# Minibinder design review: a Sphingomonadaceae phage tail assembly protein

The target was a phage tail assembly protein from Sphingomonadaceae.

Target sequence: MADAAAPTADNQPQTVTITLSSPIMRGETEIRQVTLRKPKAGELRNLKVEELFNTDVNTLFVVLPRITMPTLMESDIAGLDTEDLLEFAGAVKGFFMPPAMKAAMVKALGG

Starting binder: SEELLREFVESQKRALREIRREEPEFYRAFRRFMEEYMRERGEELGDDVDPSELLTPENPEYRSNFSQFYFLYRRSR

Folding the sequences together gives this model.
């Protein structure tokens, strides 16, 4: 319920909410939306920034549990539909994408 | 871990092929973006090359561009 709440003020421009194609079941509760926030420096320890920017799938399995609300465990991530995982990968890249590149991609999509 | 990567790459290829079939406007948008992206880096996307052929385990940069494109595509829907 609160998981769909607006981002906190200190993370407002740096969060993304994804609606899952297939909900994650947590007991009787369904998780249909997951909010990601930009990783903090400490959360990148022992990760290569290049791999994160290039959406390395193994790196995604390490970083996503650190930055998802509600927290997704690696077993939750392993069970995602591939289109949901792909959307998570794009969201992560978007946190590090240069604004000009993001603008070019948005323009290509007709925006 | 190599199996996970291979499955992920195959899912990216499938997603782009489905977009080509069902939403050709967005497929052409991705192609245009990749043409410009590659040109700026001294490379060319051949006229007869399908962009899904760029999505290989050996080209993580191109695959990540598709991941971001897919994220934006899903939000524009």
């Amino acid at each position: 319920m609160a998981d769909a709440a607006a981002p906190t003020a200190d993370n407002q421009p740096q969060t993304v909410t994804i609606t899952l194609s297939s909900p994650i079941m947590r007991g009787e509760t369904e998780i249909r939306q997951v909010t990601l926030r930009k990783p903090k420096a400490g959360e990148l320890r022992n990760l290569k920034v290049e791999e994160l920017f290039n959406t390395d799938v193994n790196t995604l399995f390490v970083v996503l549990p650190r930055i998802t609300m509600p927290t997704l465990m690696e077993s939750d991530i392993a069970g995602l539909d591939t289109e949901d995982l792909l959307e998570f990968a794009g969201a992560v890249k978007g946190f590090f994408m240069p604004p000009a590149m993001k603008a070019a991609m948005v323009k290509a999509l007709g925006g | 871990s190599e199996e996970l990567l291979r499955e992920f790459v195959e899912s990216q290829k499938r997603a782009l092929r489905e977009i080509r079939r069902e939403e050709p406007e967005f497929y052409r948008a991705f192609r245009r973006f990749m043409e410009e992206y590659m040109r700026e880096r001294g490379e060319e996307l051949g006229d007869d090359v399908d962009p899904s052929e760029l999505l290989t385990p050996e080209n993580p940069e191109y695959r990540s561009n598709f991941s971001q494109f897919y994220f934006l595509y899903r939000r524009s829907r």

All structures and binding outcomes here were predicted, with no affinity measurements behind them.

## The acidic helix and the target's C-terminal end

The binder mutant Q12E/Y70F was predicted to stabilize the complex. Position 12, on binder helix 1, kept its contact with target L86. On helix 3, F70 lay against target E83 and L86 as the tyrosine had, and also reached E87, while binder R74 gained a salt bridge to target D84. Losing the hydroxyl may have let the ring settle better, though neither mutation was tested alone. Both entered the baseline, the running best on which mutants were built and judged.

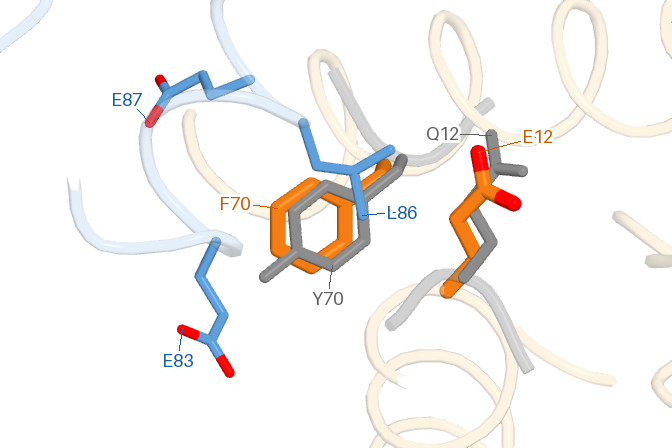
Y70F and Q12E near target E83, L86 and E87, with old side chains gray, new ones orange and target residues blue. Only one of the repeated predictions is pictured each time, with dashes for its possible hydrogen bonds; some don't hold up in repeat predictions, and the text doesn't count them.

R32T/R75A was predicted to destabilize the complex and was dropped. Binder R32, on helix 2, had hydrogen-bonded to the backbone of target A108, and binder R75, on helix 3, to that of target T17. Neither replacement kept a steady contact, probably for lack of reach.

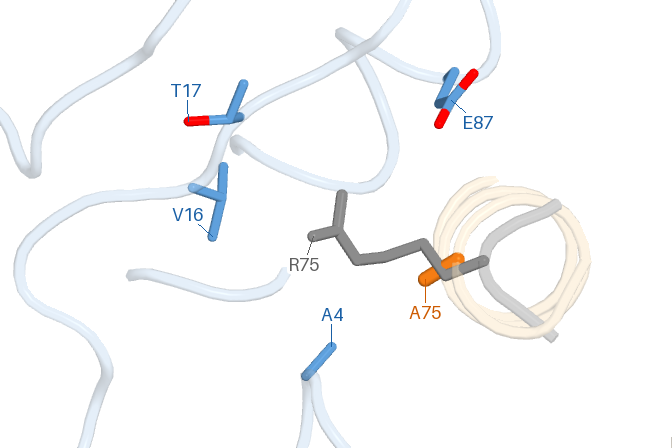
R75A beside target V16, T17 and E87.

For F33I/S64A, the prediction was strong destabilization. On helix 2, isoleucine kept target M105 but traded M101 and A104 for A108. On helix 3, alanine lost the serine's contact with target T55 and its hydrogen bond to K93. Binder R32 also lost its backbone bond, so the cost had several possible sources.

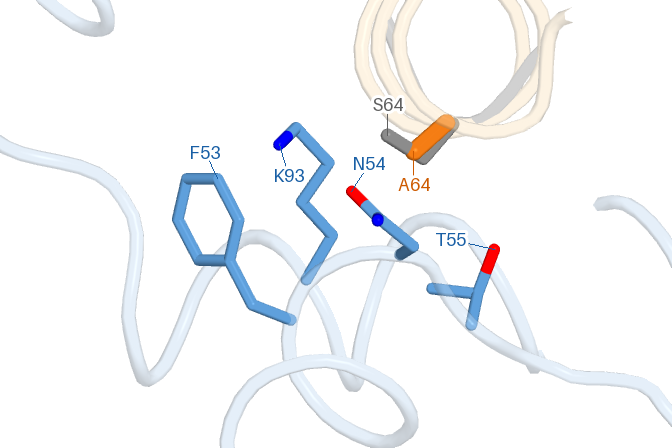
S64A among target F53, N54, T55 and K93.

F33I/S67F was also predicted to destabilize the complex greatly. Binder I33 again missed target M101, and position 67, on helix 3, shifted from target A89 to L86. The shared F33I suggested that this methionine-rich surface preferred a broad ring to a branched side chain, although both mutants carried another change.

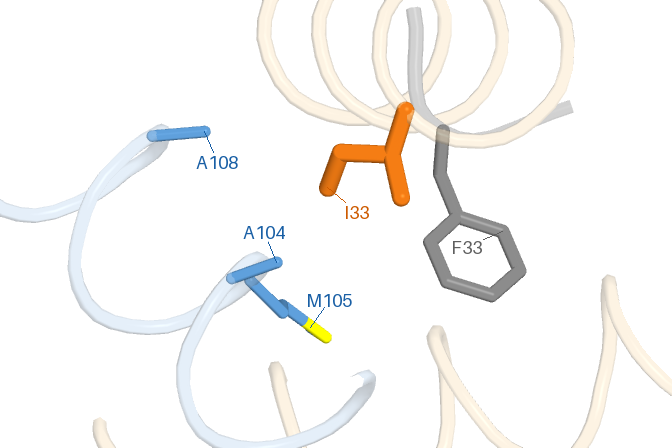
F33I near target A104, M105 and A108, with the old binder laid onto the new pose.

## The surface around target T55 and V57

S11G/S64G brought a large predicted destabilization. Binder S11, on helix 1, had rested against target T82, and binder S64 against target N54, T55 and K93. The glycines only grazed these residues, and the hydrogen bond to target K93 disappeared. Glycine's flexibility may also have weakened both helices.

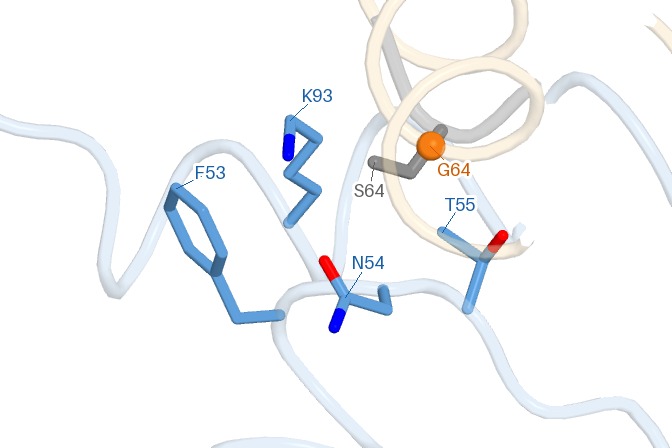
S64G with target F53, N54, T55 and K93.

L4Y/F8S, both on helix 1, was predicted to destabilize the complex severely. Tyrosine kept target V57 and F61, adding L85 and a hydrogen bond to the I77 backbone. Serine, however, hardly reached the hydrophobic patch of target V57, L85 and L86 that phenylalanine had covered. New hydrogen bonds here and elsewhere were not enough to rescue the pair.

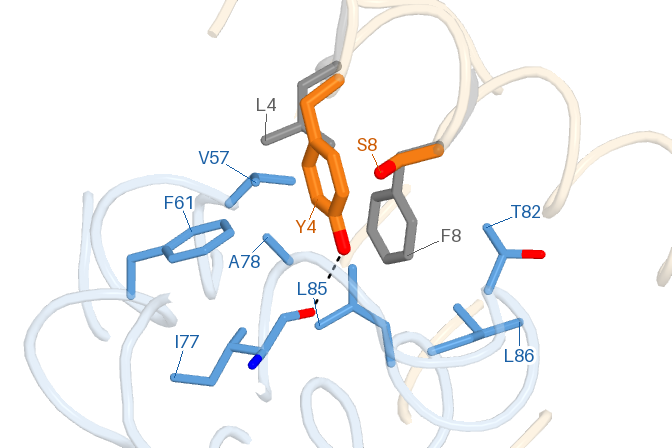
L4Y and F8S near target V57, F61, I77, L85 and L86.

With F8Q/F71L, the complex was predicted to be stabilized, and both mutations joined the baseline. Glutamine gave up the ring's hydrophobic contacts and only brushed target T55 and V57. On helix 3, leucine retained target V16, G90 and A91 and added E87, while binder S11 gained a hydrogen bond to target T82. Leucine may have fitted better over the small target residues G90 and A91, but its contribution was not isolated.

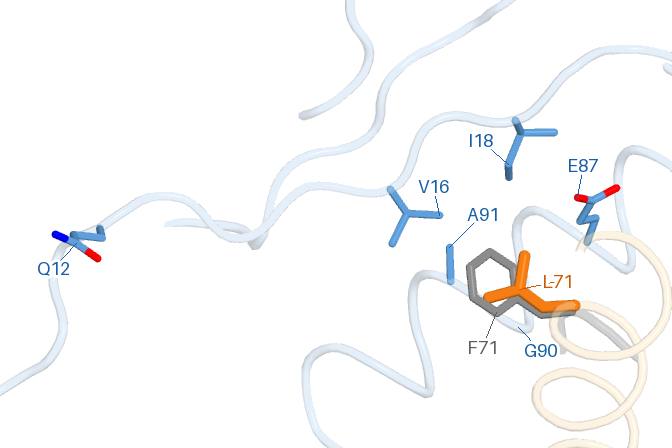
F71L against target V16, E87, G90 and A91.

## Along the target helix from E83 to G94

E12Y/F26I was predicted to destabilize the complex. Position 12 still met target L86, and position 26, on helix 2, still met target L109. Binder A29 and L72 both lost L109, however, suggesting a looser hydrophobic cluster around the target's C-terminal end.

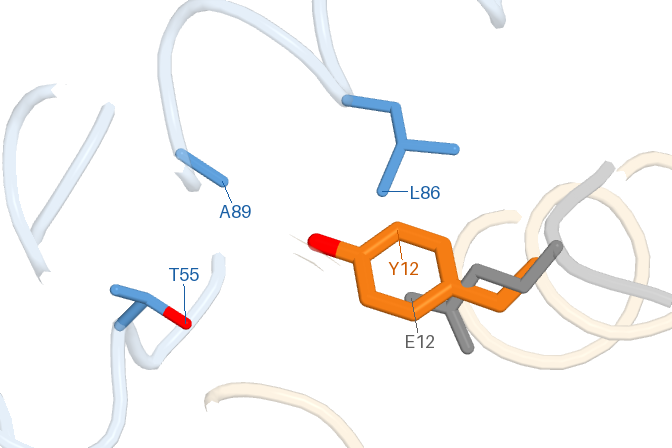
E12Y near target T55, L86 and A89.

Destabilization was also predicted for L4M/R74N. Methionine kept target F61 and added V57. On helix 3, arginine had formed salt bridges with target E83, D84 and E87, whereas the shorter, neutral asparagine reached only E87, through a hydrogen bond and close contact. Removing a positive charge from this acidic patch was the likelier cost.

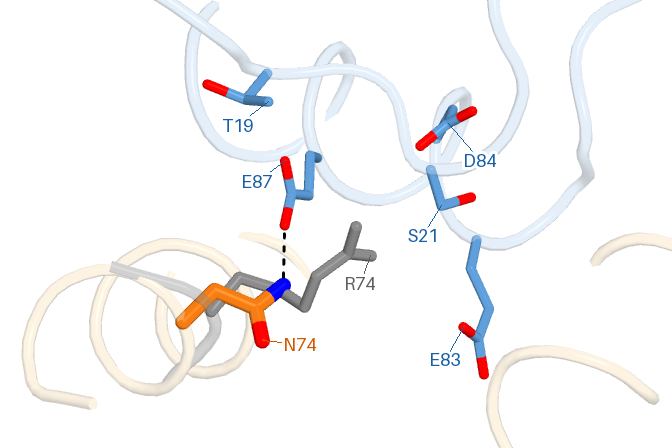
R74N facing target S21, E83, D84 and E87.

S67N/Q68Y, on helix 3, was predicted to stabilize the complex and became the baseline. Asparagine stayed against target A89 and added a hydrogen bond to T55. Tyrosine gave up glutamine's bond to the target G94 backbone but spread across K93, G94 and K102 as well as M97 and M105. A ring suits methionines and the nonpolar stems of lysines, so either mutation could have helped.

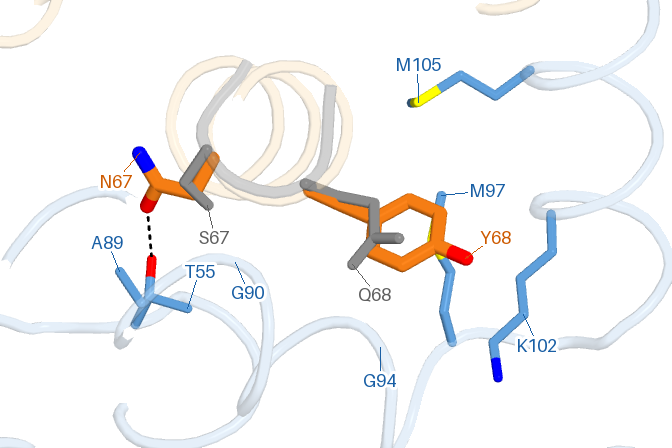
Q68Y and S67N with target T55, A89, G94, M97, K102 and M105.

## Hydrophobic patches around target L86 and L109

E12K/A29M was predicted to destabilize the complex sharply. In the baseline, binder E12 touched target L86, and binder A29, on helix 2, touched target L109. The mutant could not be placed reliably on the target, so no contacts showed whether the charge reversal or the added bulk mattered.

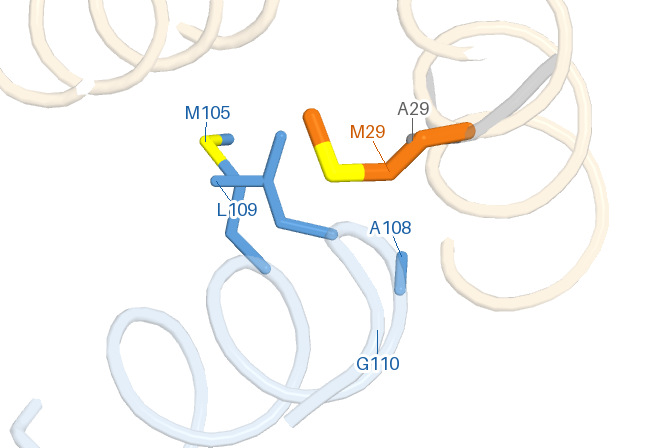
A29M near target M105, A108 and L109, with the mutant laid onto the earlier design's pose.

Q8F/L71K left predicted stability about unchanged and was not adopted. In this baseline, binder Q8 hydrogen-bonded to the backbone of target T55 and V57; phenylalanine exchanged those bonds for nonpolar contact with V57, L85 and L86. Lysine kept all of leucine's partners, presumably through its aliphatic stem. The mutations may each have been tolerated, or may have offset one another.

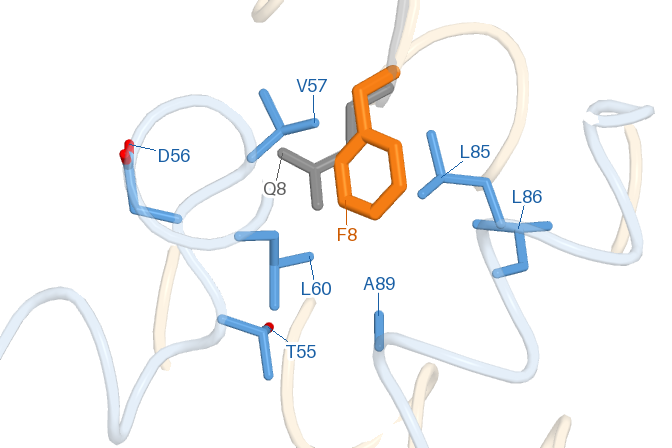
Q8F among target T55, V57, L85 and L86.

A large destabilization was predicted for E61L/F69W, both on helix 3. Position 61 remained at the fringe near target N54, and tryptophan met target M105 and L109 as phenylalanine had. Binder S11, A29 and R32 lost their contacts with target T82, L109 and A108, respectively. The larger ring may have pushed the surfaces apart, though the local contacts did not explain the result.

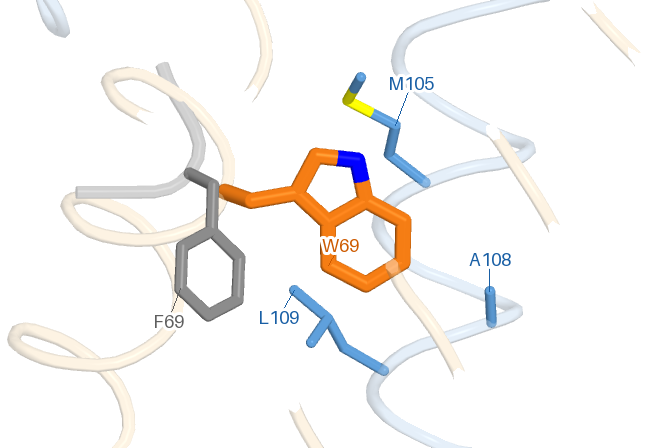
F69W beside target M105, A108 and L109.

E12F/Y37M was predicted to destabilize the complex strongly. Position 12 again stayed on target L86, but methionine on helix 2 scarcely reached target M101, where the tyrosine had rested. The binder's N-terminal end also lost its hold on target N58, F61 and T55, suggesting a disturbance beyond the mutated sites.

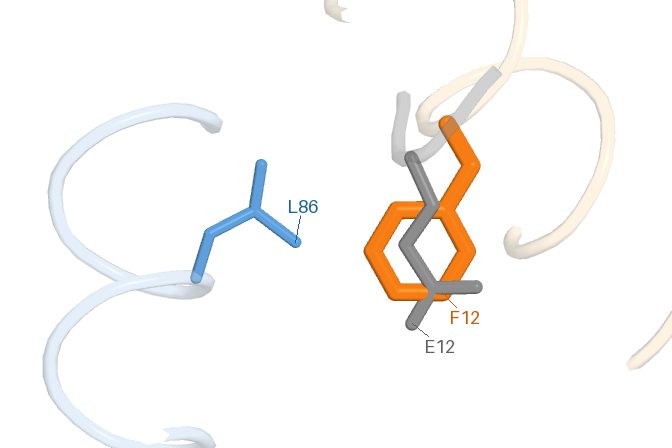
E12F next to target L86.

## Binder helix 3 and its polar partners

Q8H/R74L was strongly destabilizing in the prediction. Histidine touched target V57, L85 and L86 but lacked glutamine's backbone hydrogen bonds. Leucine remained against target E87 while losing arginine's salt bridges to D84 and E87 and its hydrogen bonds to S21 and the E83 backbone. A nonpolar side chain was probably a poor match for these carboxylates.

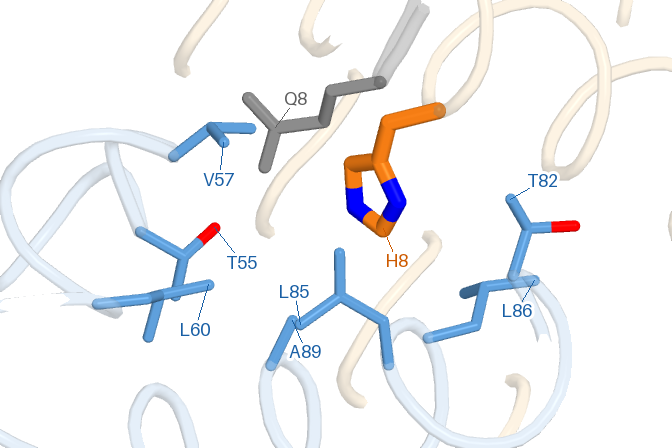
Q8H near target T55, V57, L85 and L86.

F69Y/F70V was predicted to destabilize the complex. Tyrosine kept target M105 and L109 without gaining a hydrogen bond to the target, and valine held L86 but fell short of E83 and E87. As with the F69W mutant, binder A29 and R32 lost their contacts, hinting that position 69 had little spare room.

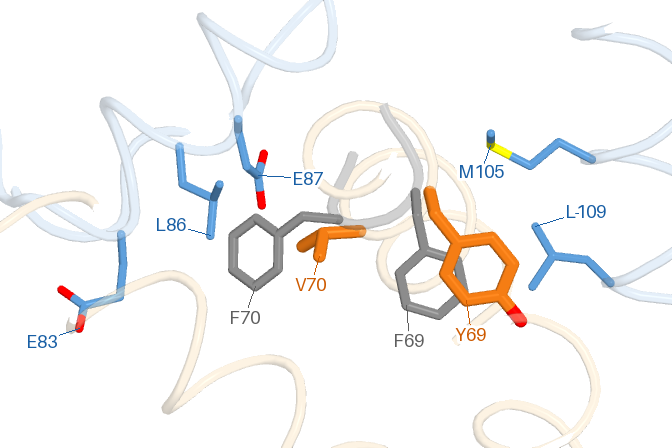
F69Y and F70V with target E83, L86, E87, M105 and L109.

The prediction for N67A/Y68E was a destabilized complex. Alanine kept target A89 but lost the hydrogen bond to T55. Glutamate bonded to the target G94 backbone and touched K93, M97 and M105, but no longer reached K102. The pair largely undid the contacts gained with S67N/Q68Y, and no salt bridge formed with the nearby target lysines.

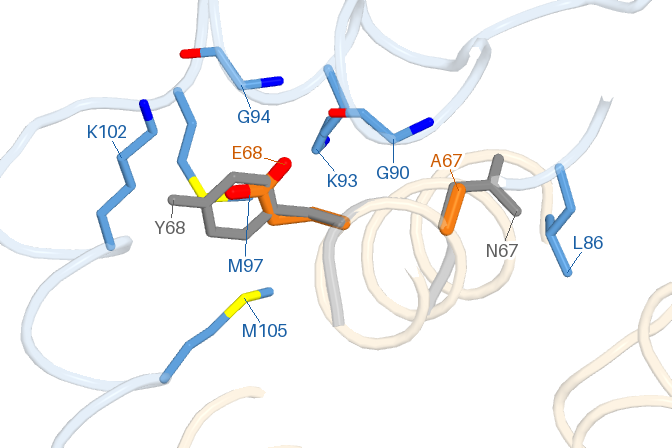
Y68E and N67A near target K93, G94, M97, K102 and M105.

S64A/R74K had essentially no effect on predicted stability, and the baseline stayed. Alanine lost the hydrogen bond to target K93 but still nestled against N54, T55 and K93. Lysine replaced arginine's network with a salt bridge to target E83 while still touching E87. Small size at 64 and positive charge at 74 seemed sufficient, which also cast suspicion on F33I in the earlier F33I/S64A mutant.

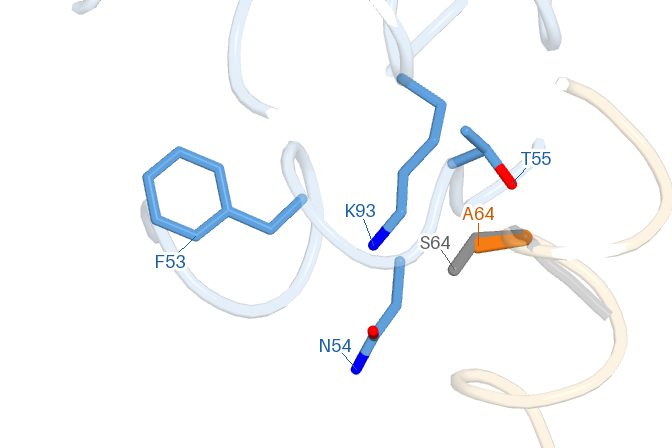
S64A beside target F53, N54, T55 and K93.

S64Q/R74K was predicted to destabilize the complex. Lysine made the same contacts as in the preceding mutant, which differed only at position 64. Glutamine hydrogen-bonded to target K93 and the F53 backbone, yet both it and binder P60 lost contact with target N54. Its extra length probably disturbed a close fit, outweighing those bonds.

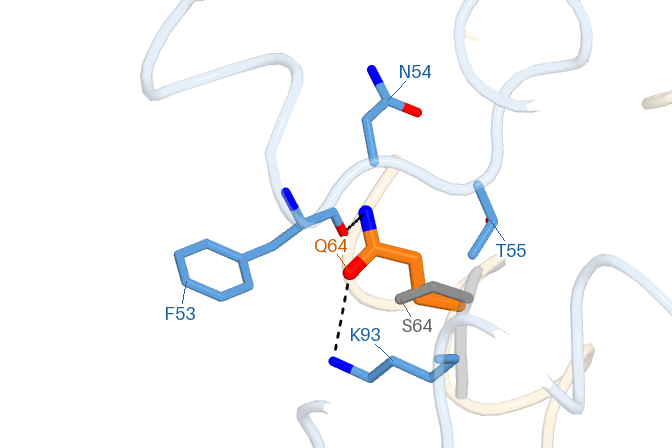
S64Q beside target F53, N54, T55 and K93.

## The whole interface

The best design carried F8Q/Q12E/S67N/Q68Y/Y70F/F71L. Together these mutations were predicted to stabilize the complex greatly relative to the start, and the interface was modelled with confidence.

Final binder: SEELLREQVESEKRALREIRREEPEFYRAFRRFMEEYMRERGEELGDDVDPSELLTPENPEYRSNFNYFFLLYRRSR

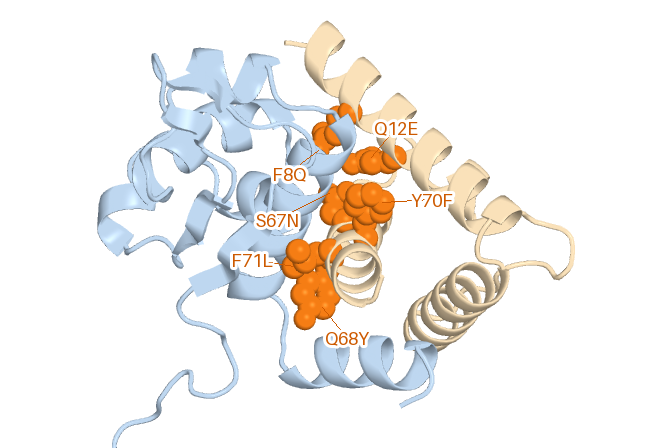
The final complex, with the target pale blue, the binder pale orange and side chains that differ from the start as orange spheres.

Because mutations came in pairs, most preferences at single positions remained inferences. On binder helix 3, which carried much of the interface, the predictions favored a small serine or alanine at 64, asparagine at 67 to reach target T55, and tyrosine at 68 across the target's methionines and lysines. They also favored phenylalanine at 69 and 70, an aliphatic stretch at 71 over target G90 and A91, and a positive charge at 74 facing target E83, D84 and E87.

On helix 2, the predictions favored keeping binder F26, F33 and Y37 against the target's M101 to L109 helix, with a small residue at 29. Arginines at binder positions 32 and 75 supplied the reach to the target backbone. On helix 1, position 8 accepted glutamine or phenylalanine, and every mutant that replaced E12 fared worse.

The changes to avoid, by these predictions, were glycines in the contacting helices, a neutral residue at 74, extra bulk at 64 or 69, and removal of the helix 2 rings. Added hydrogen bonds did not by themselves signal a more stable modelled complex.